User: The target is a GyrI-like small molecule binding domain-containing protein from Paenibacillaceae: MEFNFSIVERDEMFLLGIKQVISEDDEEQLYKFFDGIVQDGRYLKLFSSQKENMGEWNIYTSNSQIDGSGNYLFMVATELNHHIDLSKLDGMNLDFMHVLSAKWLTIRVSSHDEMKAVHKRTILDKCIEDLGYRLDFHYNKPIMEFQPIACTQNPPYLDFWMPVQKV

The starting binder is a nanobody: QVQLVESGGGLVQPGGSLRLSCAASGFDLKRSSMNWYRQVPGQGLEWVTSINYGGDPFYADSVKGRFTVSRDNPKSTVSLQMNSLKPEDTGVYYCMALGYYGPAYKHWGQGTQVTVSS

Predicted starting complex, target first:
């Protein structure tokens, strides 16, 4: 399986969204998290703030408060910039994250076979190593996924962003 | 290829009924929570109803008692029965599958128009 990848340098990002601590050994937690925020209206309210179609960021990072616990921090987020109407978010208890300026390996997937393959993380790790990079993963340099909001983008795709540095 | 296709929209008078269908091709709905959203003219996107993979339905307050969501996993379809329709129900109705490829992945259909007008 050959992926469409790029190496991209990107300036810092500021994210506004909803964080959840997830246990690595309980995959159902993230499914339940998403069902909950869909059903209680928080998912749609968060993304209604986008004046222009900017899509959804999903963030996977370390939880510095739970060292060696087998947990990670997940965040569903919008990028905070001048395209956000903050008045749409009144009354929400939202979390903030600063993503540092970094070098990224990006991979776009848009087919059934690619989607299935990418969830086997070992394929992505090998891609990084074969290109002469190593993962530069930190709390403020997370693994990120980007997806367009389908009612505004067609066809849908998924971008993976992995922080890297040259070996 | 993986697709969600909505059907059953149309023009109906206030008080009438419509039944929407969302058909999946290229994937099995068993693992997915299925959601209906609507794009209301002048108001943006609104969550309408969900049905989880266990068959438990959930409804927005504005549609409770009038709408019924159901799923038929062997046929890979989700249906939305809409009764006692009001002009405020007018919009483009989208189905969205959550969780098939992974917990964060969302797959959207292309939409079907519902118009409630006398």
């Amino acid at each position: 399986m050959e992926f469409n990848f790029s190496i991209v340098e990107r300036d810092e990002m500021f994210l506004l969204g909803i964080k959840q601590v997830i246990s690595e050994d309980d995959e159902e937690q993230l499914y339940k998290f998403f069902d909950g925020i869909v059903q209680d209206g928080r998912y749609l309210k968060l993304f209604s703030s986008q004046k222009e179609n900017m899509g959804e960021w999903n963030i996977y990072t370390s939880n510095s408060q739970i060292d060696g616990s087998g947990n990670y921090l997940f965040m569903v987020a919008t990028e905070l910039n001048h395209h956000i109407d903050l008045s749409k978010l009144d009354g929400m208890n939202l979390d903030f994250m600063h993503v540092l300026s970094a070098k990224w390996l990006t991979i776009r997937v848009s087919s059934h076979d690619e989607m299935k393959a990418v969830h086997k993380r070992t394929i992505l790790d090998k891609c990084i190593e074969d290109l002469g990079y190593r993962l530069d993963f930190h709390y403020n340099k997370p693994i990120m996924e980007f997806q367009p909001i389908a009612c505004t983008q067609n066809p849908p795709y998924l971008d993976f962003w992995m922080p890297v540095q040259k070996v | 290829q993986v697709q969600l296709v909505e059907s059953g929209g149309g023009l109906v008078q206030p008080g009438g009924s419509l039944r929407l269908s969302c058909a999946a091709s290229g994937f099995d709905l068993k693992r997915s929570s299925m959601n209906w959203y609507r794009q209301v003219p002048g108001q943006g996107l609104e969550w309408v109803t969900s049905i989880n993979y266990g068959g438990d339905p959930f409804y927005a307050d504005s549609v409770k008692g009038r709408f019924t969501v159901s799923r038929d996993n062997p046929k890979s379809t989700v249906s939305l029965q809409m009764n006692s329709l009001k002009p405020e129900d007018t919009g483009v109705y989208y189905c969205m599958a959550l969780g098939y490829y992974g917990p964060a992945y969302k797959h959207w259909g292309q939409g079907t128009q519902v118009t409630v007008s006398s």

Where does it sit?

Reply: Its CDR3 loop lies among target helices bearing Tyr31, Phe34, His112 and Met115, and reaches target strand residues Glu56, Gln147 and Leu158. CDR1, CDR2 and the framework add contacts. Numbering is sequential along each chain, not an antibody scheme. All structures and outcomes here are predicted rather than measured.

User: What about asparagine in place of Gly99, a CDR3 residue that grazes target Tyr31?

Reply: The prediction is about level, so the starting design remains the parent, the best so far on which each substitution is made. Asn99 finds no lasting partner, and gains elsewhere may offset losses.

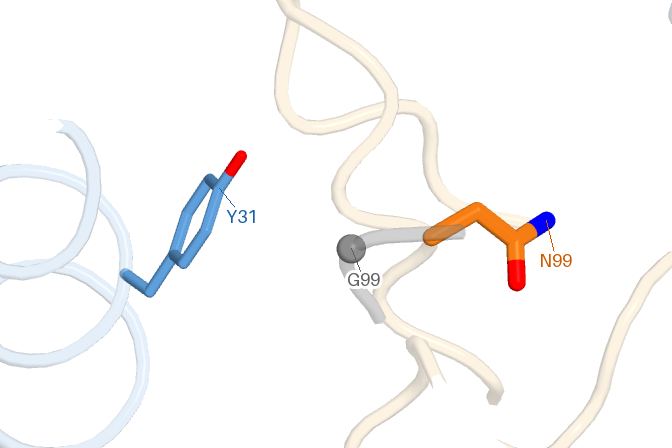
Asparagine (orange) in place of binder Gly99 (gray), with target Tyr31 (blue). Throughout, dashed lines are the polar contacts of just the one model drawn; the text goes by what most predictions agree on, which may be fewer bonds.

User: And phenylalanine in place of that same Gly99?

Reply: It comes out behind. Phe99 makes a backbone hydrogen bond to target Tyr31, but binder Arg31 loses its salt bridges to target Glu27 and Glu28. Accommodating the ring may shift the loops.

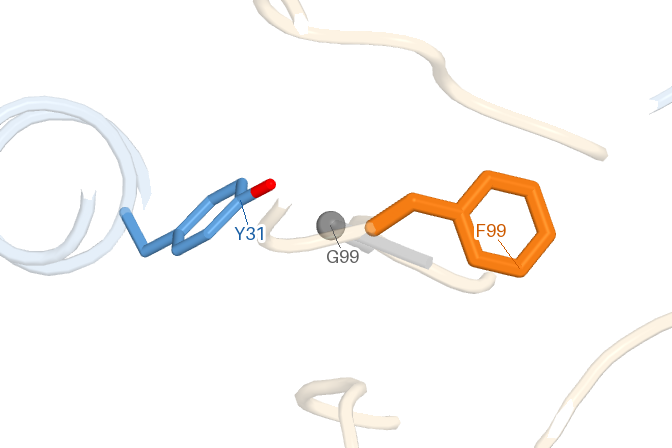
Phenylalanine in place of binder Gly99, with target Tyr31.

User: CDR3's Lys106 forms a salt bridge with target Glu56 and contacts target Phe34, Tyr43 and Gln147. What does phenylalanine in its place do?

Reply: The calculation strongly disfavors it, and cannot place the binder reliably. Losing the positive charge beside an acidic residue is a likely cause.

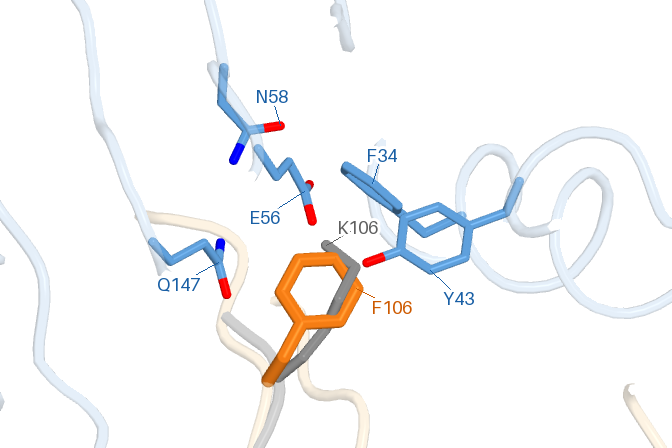
Phenylalanine in place of binder Lys106, overlaid on the parent's pose, with target Phe34, Tyr43 and Glu56.

User: How about proline in place of Ala104, which touches target Phe34, Asn58, Phe74 and Gln147 from CDR3?

Reply: This design comes out ahead and becomes the parent. Pro104 rests against target Leu30 and Phe34, while binder Tyr100 moves from target His112 to target Tyr31. Proline restricts the backbone, so it may steady the loop while presenting a nonpolar ring to a hydrophobic patch.

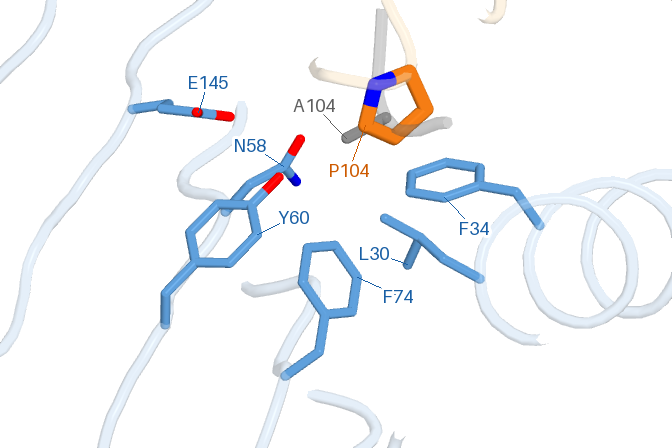
Proline in place of binder Ala104, with target Leu30, Phe34, Asn58 and Phe74.

User: CDR3's Tyr100 now lies against target Tyr31 and Asp35, hydrogen bonding to the former's backbone and to the latter. What about leucine in its place?

Reply: It falls far behind, with no dependable placement of the binder. Leucine's side chain cannot form those hydrogen bonds, which this parent may rely on.

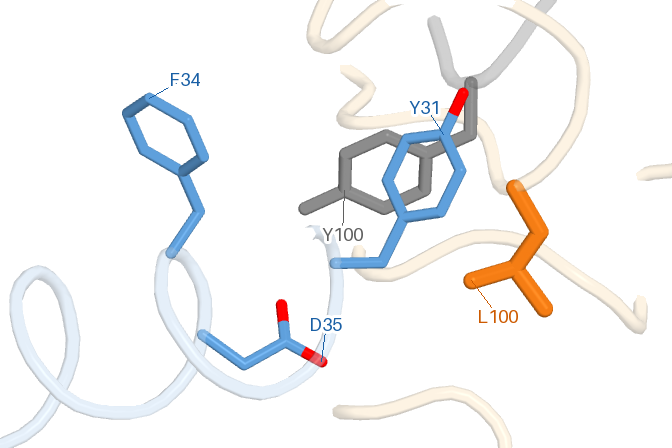
Leucine in place of binder Tyr100, with target Tyr31, Phe34 and Asp35.

User: And asparagine in place of Lys106, which still pairs with target Glu56 and now hydrogen bonds to target Asn58?

Reply: That is heavily disfavored. Asn106 hydrogen bonds to target Gln147, but the salt bridge is gone. Since neither an aromatic nor a neutral polar residue serves, lysine's charge and reach probably matter.

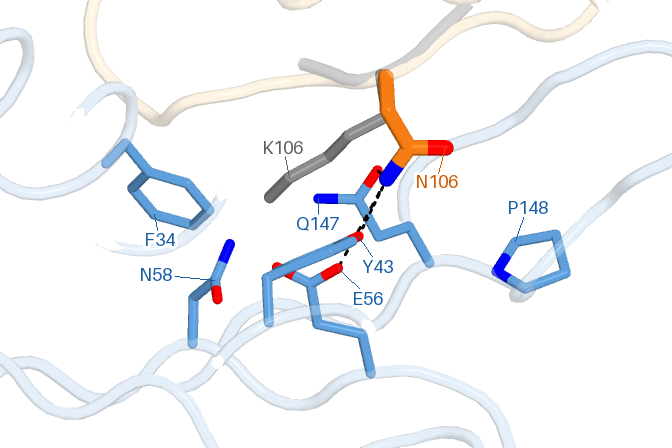
Asparagine in place of binder Lys106, with target Glu56, Asn58 and Gln147.

User: In CDR1, Asp28 just brushes target His112. What does serine in its place do?

Reply: The prediction hardly moves, and the parent stays. Ser28 holds no persistent contact, suggesting a peripheral position.

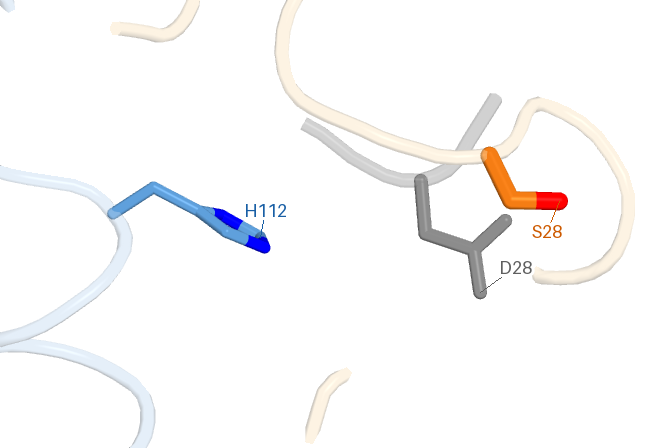
Serine in place of binder Asp28, with target His112.

User: What about arginine in place of Pro103, which in this parent's CDR3 meets target His119, Glu145 and Phe160?

Reply: It comes out far behind. Arg103 keeps those neighbors and adds a salt bridge to target Glu145 and a hydrogen bond to target His119, so its own contacts do not explain the result. Binder Tyr100 loses some of its hold, hinting at a cost in loop shape.

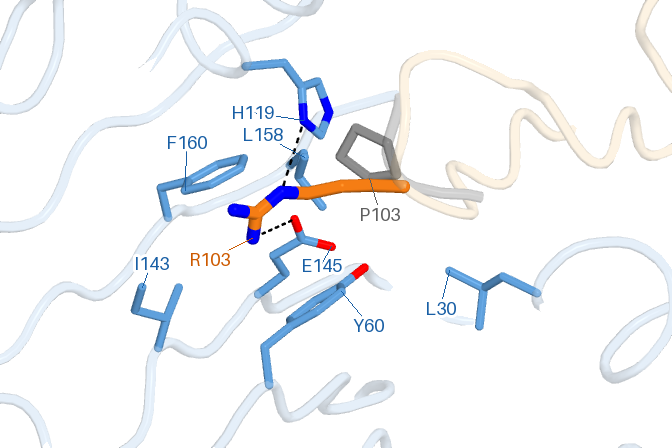
Arginine in place of binder Pro103, with target Tyr60, His119, Glu145 and Phe160.

User: And glycine in place of Tyr101, the CDR3 residue leaning on target His112 and Lys116?

Reply: The calculation favors it, and it joins Pro104 in the parent. Gly101 makes a backbone hydrogen bond to target Tyr31, and binder Gly102 makes one to target His119. Binder Tyr100 shifts toward target Glu28, giving up its bond to the target backbone. Glycine's flexibility may let the main chain approach more closely.

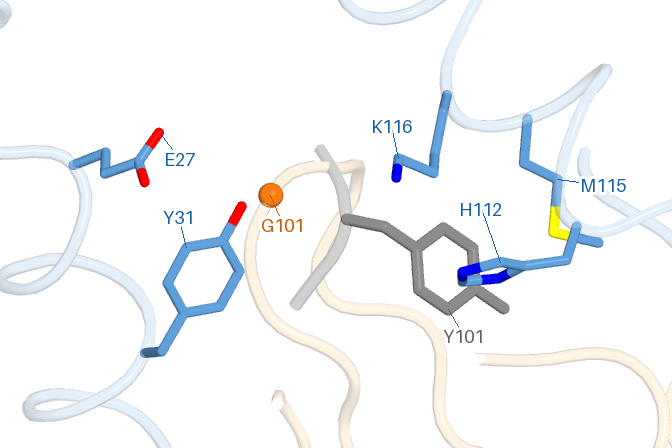
Glycine in place of binder Tyr101, with target Tyr31, His112 and Lys116.

User: What about glycine in place of Pro103, now against target Met115, His119 and Leu158?

Reply: This design lands far behind. Gly103 only skims the target, and binder Leu98 and Tyr100 lose their packing against target Tyr31. Together with the arginine result, this suggests that proline's compact, rigid ring organizes the loop.

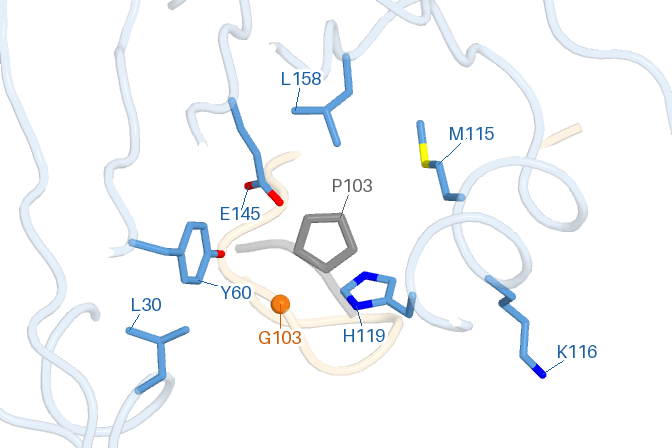
Glycine in place of binder Pro103, with target Met115, His119 and Leu158.

User: Binder Gly99 still only grazes target Tyr31. How does isoleucine in its place fare?

Reply: It comes out ahead in the prediction and is carried forward. Ile99 settles against target His112, while binder Pro103 gains target Phe160 and binder His107 gains target Pro156. A branched nonpolar side chain may fit better than asparagine or phenylalanine, although those substitutions belong to a different parent.

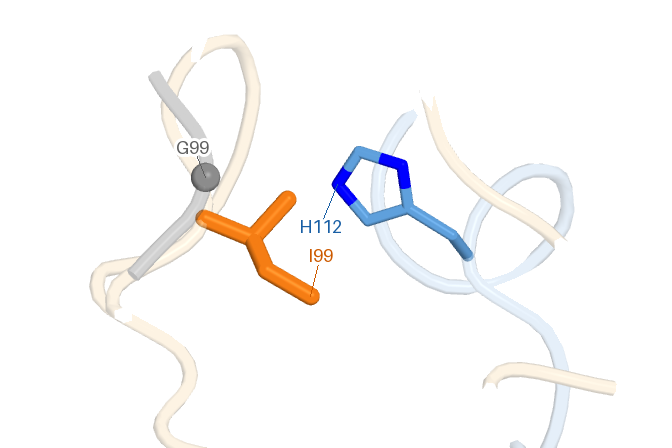
Isoleucine in place of binder Gly99, with target His112.

User: CDR2's Tyr53 hydrogen bonds to target Glu28 and touches target Tyr31. What about phenylalanine in its place?

Reply: It is roughly a tie, so tyrosine stays. Phe53 retains only packing against target Glu28, suggesting that the hydroxyl contributes little.

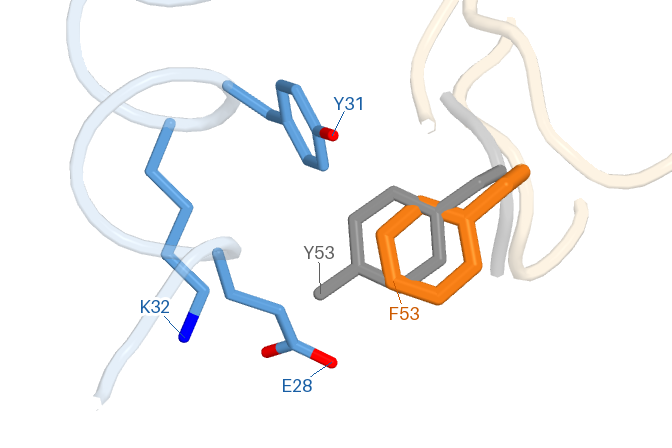
Phenylalanine in place of binder Tyr53, with target Glu28, Tyr31 and Lys32.

User: And methionine in place of Tyr100, which now lies along target Glu27, Glu28 and Tyr31?

Reply: The calculation has no clear preference, and the parent is kept. Met100 still contacts target Tyr31. The contrast with leucine may reflect methionine's flexibility, or a parent that no longer uses tyrosine's hydrogen bonds.

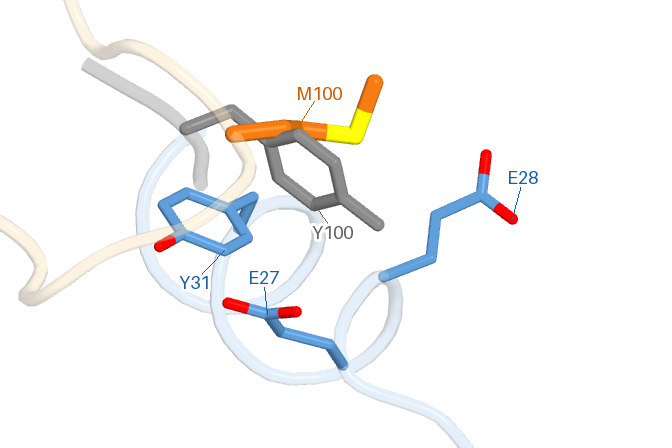
Methionine in place of binder Tyr100, with target Glu27, Glu28 and Tyr31.

User: What about glycine in place of Asn52, in CDR2 at the fringe of target Asp35?

Reply: It comes out about even and is not adopted. Gly52 has no stable contact, so the asparagine probably adds little at the interface.

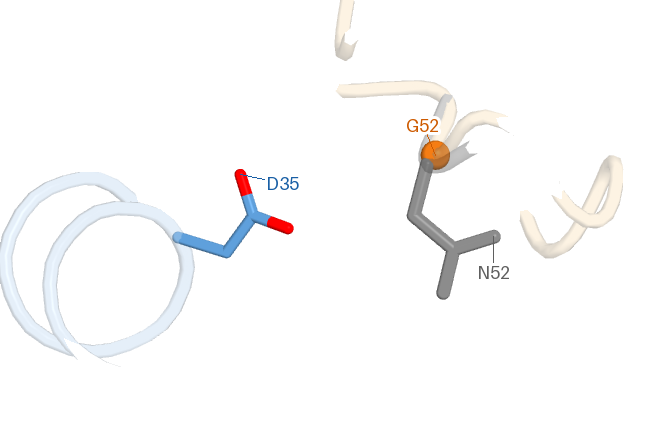
Glycine in place of binder Asn52, with target Asp35.

User: CDR3's Tyr105 covers target Met115 and Leu158. What does arginine in its place do?

Reply: It is disfavored by the calculation. Arg105 keeps that packing and hydrogen bonds to target His112, but binder Ile99 loses contact with that histidine. A charged group may suit this nonpolar patch less than an aromatic ring does.

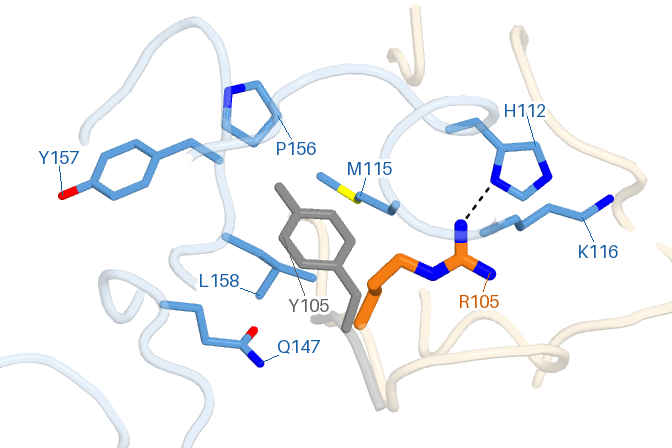
Arginine in place of binder Tyr105, with target His112, Met115 and Leu158.

User: How about glutamine in place of Gly26, a CDR1 residue in marginal contact with target His112?

Reply: The outcome is essentially unchanged, and the parent stands. Gln26 does not settle on the target, so its side chain is probably too remote to matter.

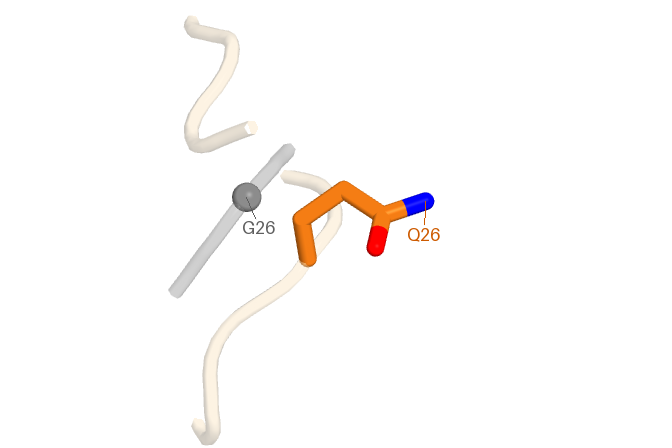
Glutamine in place of binder Gly26, with no target residue near enough to draw.

User: And lysine in place of Tyr105, over target Met115 and Leu158?

Reply: The prediction puts it far behind. Lys105 touches only target Met115, and binder Phe27 and Ile99 both lose target His112. Lysine lacks the flat surface that tyrosine and arginine offer, which may explain the larger setback.

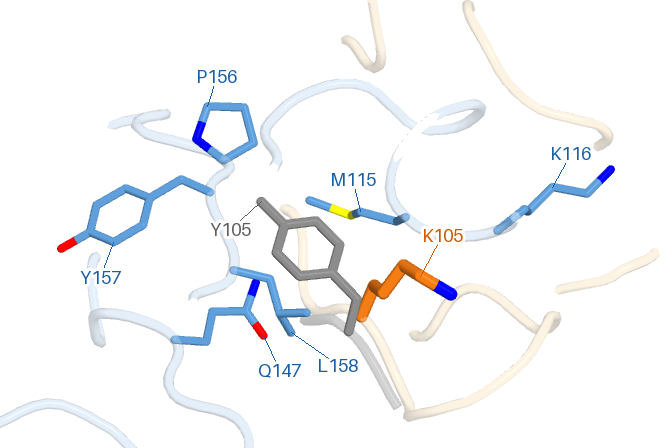
Lysine in place of binder Tyr105, with target Met115, Lys116 and Leu158.

User: Which design is best overall?

Reply: The one with isoleucine in place of Gly99, glycine in place of Tyr101 and proline in place of Ala104. It comes out far ahead of the start, with a confidently predicted interface.

Its sequence is: QVQLVESGGGLVQPGGSLRLSCAASGFDLKRSSMNWYRQVPGQGLEWVTSINYGGDPFYADSVKGRFTVSRDNPKSTVSLQMNSLKPEDTGVYYCMALIYGGPPYKHWGQGTQVTVSS

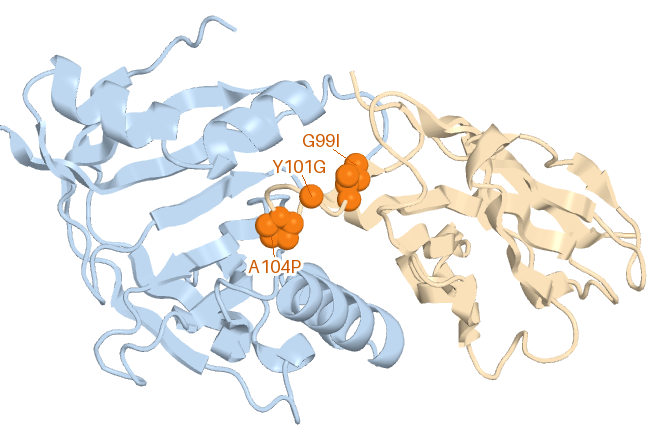
The final complex, with the target pale blue, the binder pale orange and side chains that differ from the start as orange spheres.

User: What does this target want from a binder?

Reply: The predictions favor a carefully shaped CDR3. That means proline at binder position 103, against target Met115, His119, Leu158 and Phe160, and proline at 104, against target Leu30, Phe34 and Phe74. They also favor an aromatic ring at 105 over target Met115 and Leu158, and a long, positive side chain at 106 for target Glu56. With those in place, glycine suits 101 and a branched nonpolar residue suits 99, beside target His112. Position 100 faces target Tyr31 and takes tyrosine or, in the final loop, methionine.

The calculations argue against replacing the binder's Pro103, removing the charge at 106 or putting a positive one at 105, and, in the parents concerned, against phenylalanine at 99 or leucine at 100. The substitutions at binder positions 26, 28, 52 and 53 make little predicted difference. An added salt bridge or hydrogen bond appears to be a poor trade when it disturbs the loop's packing.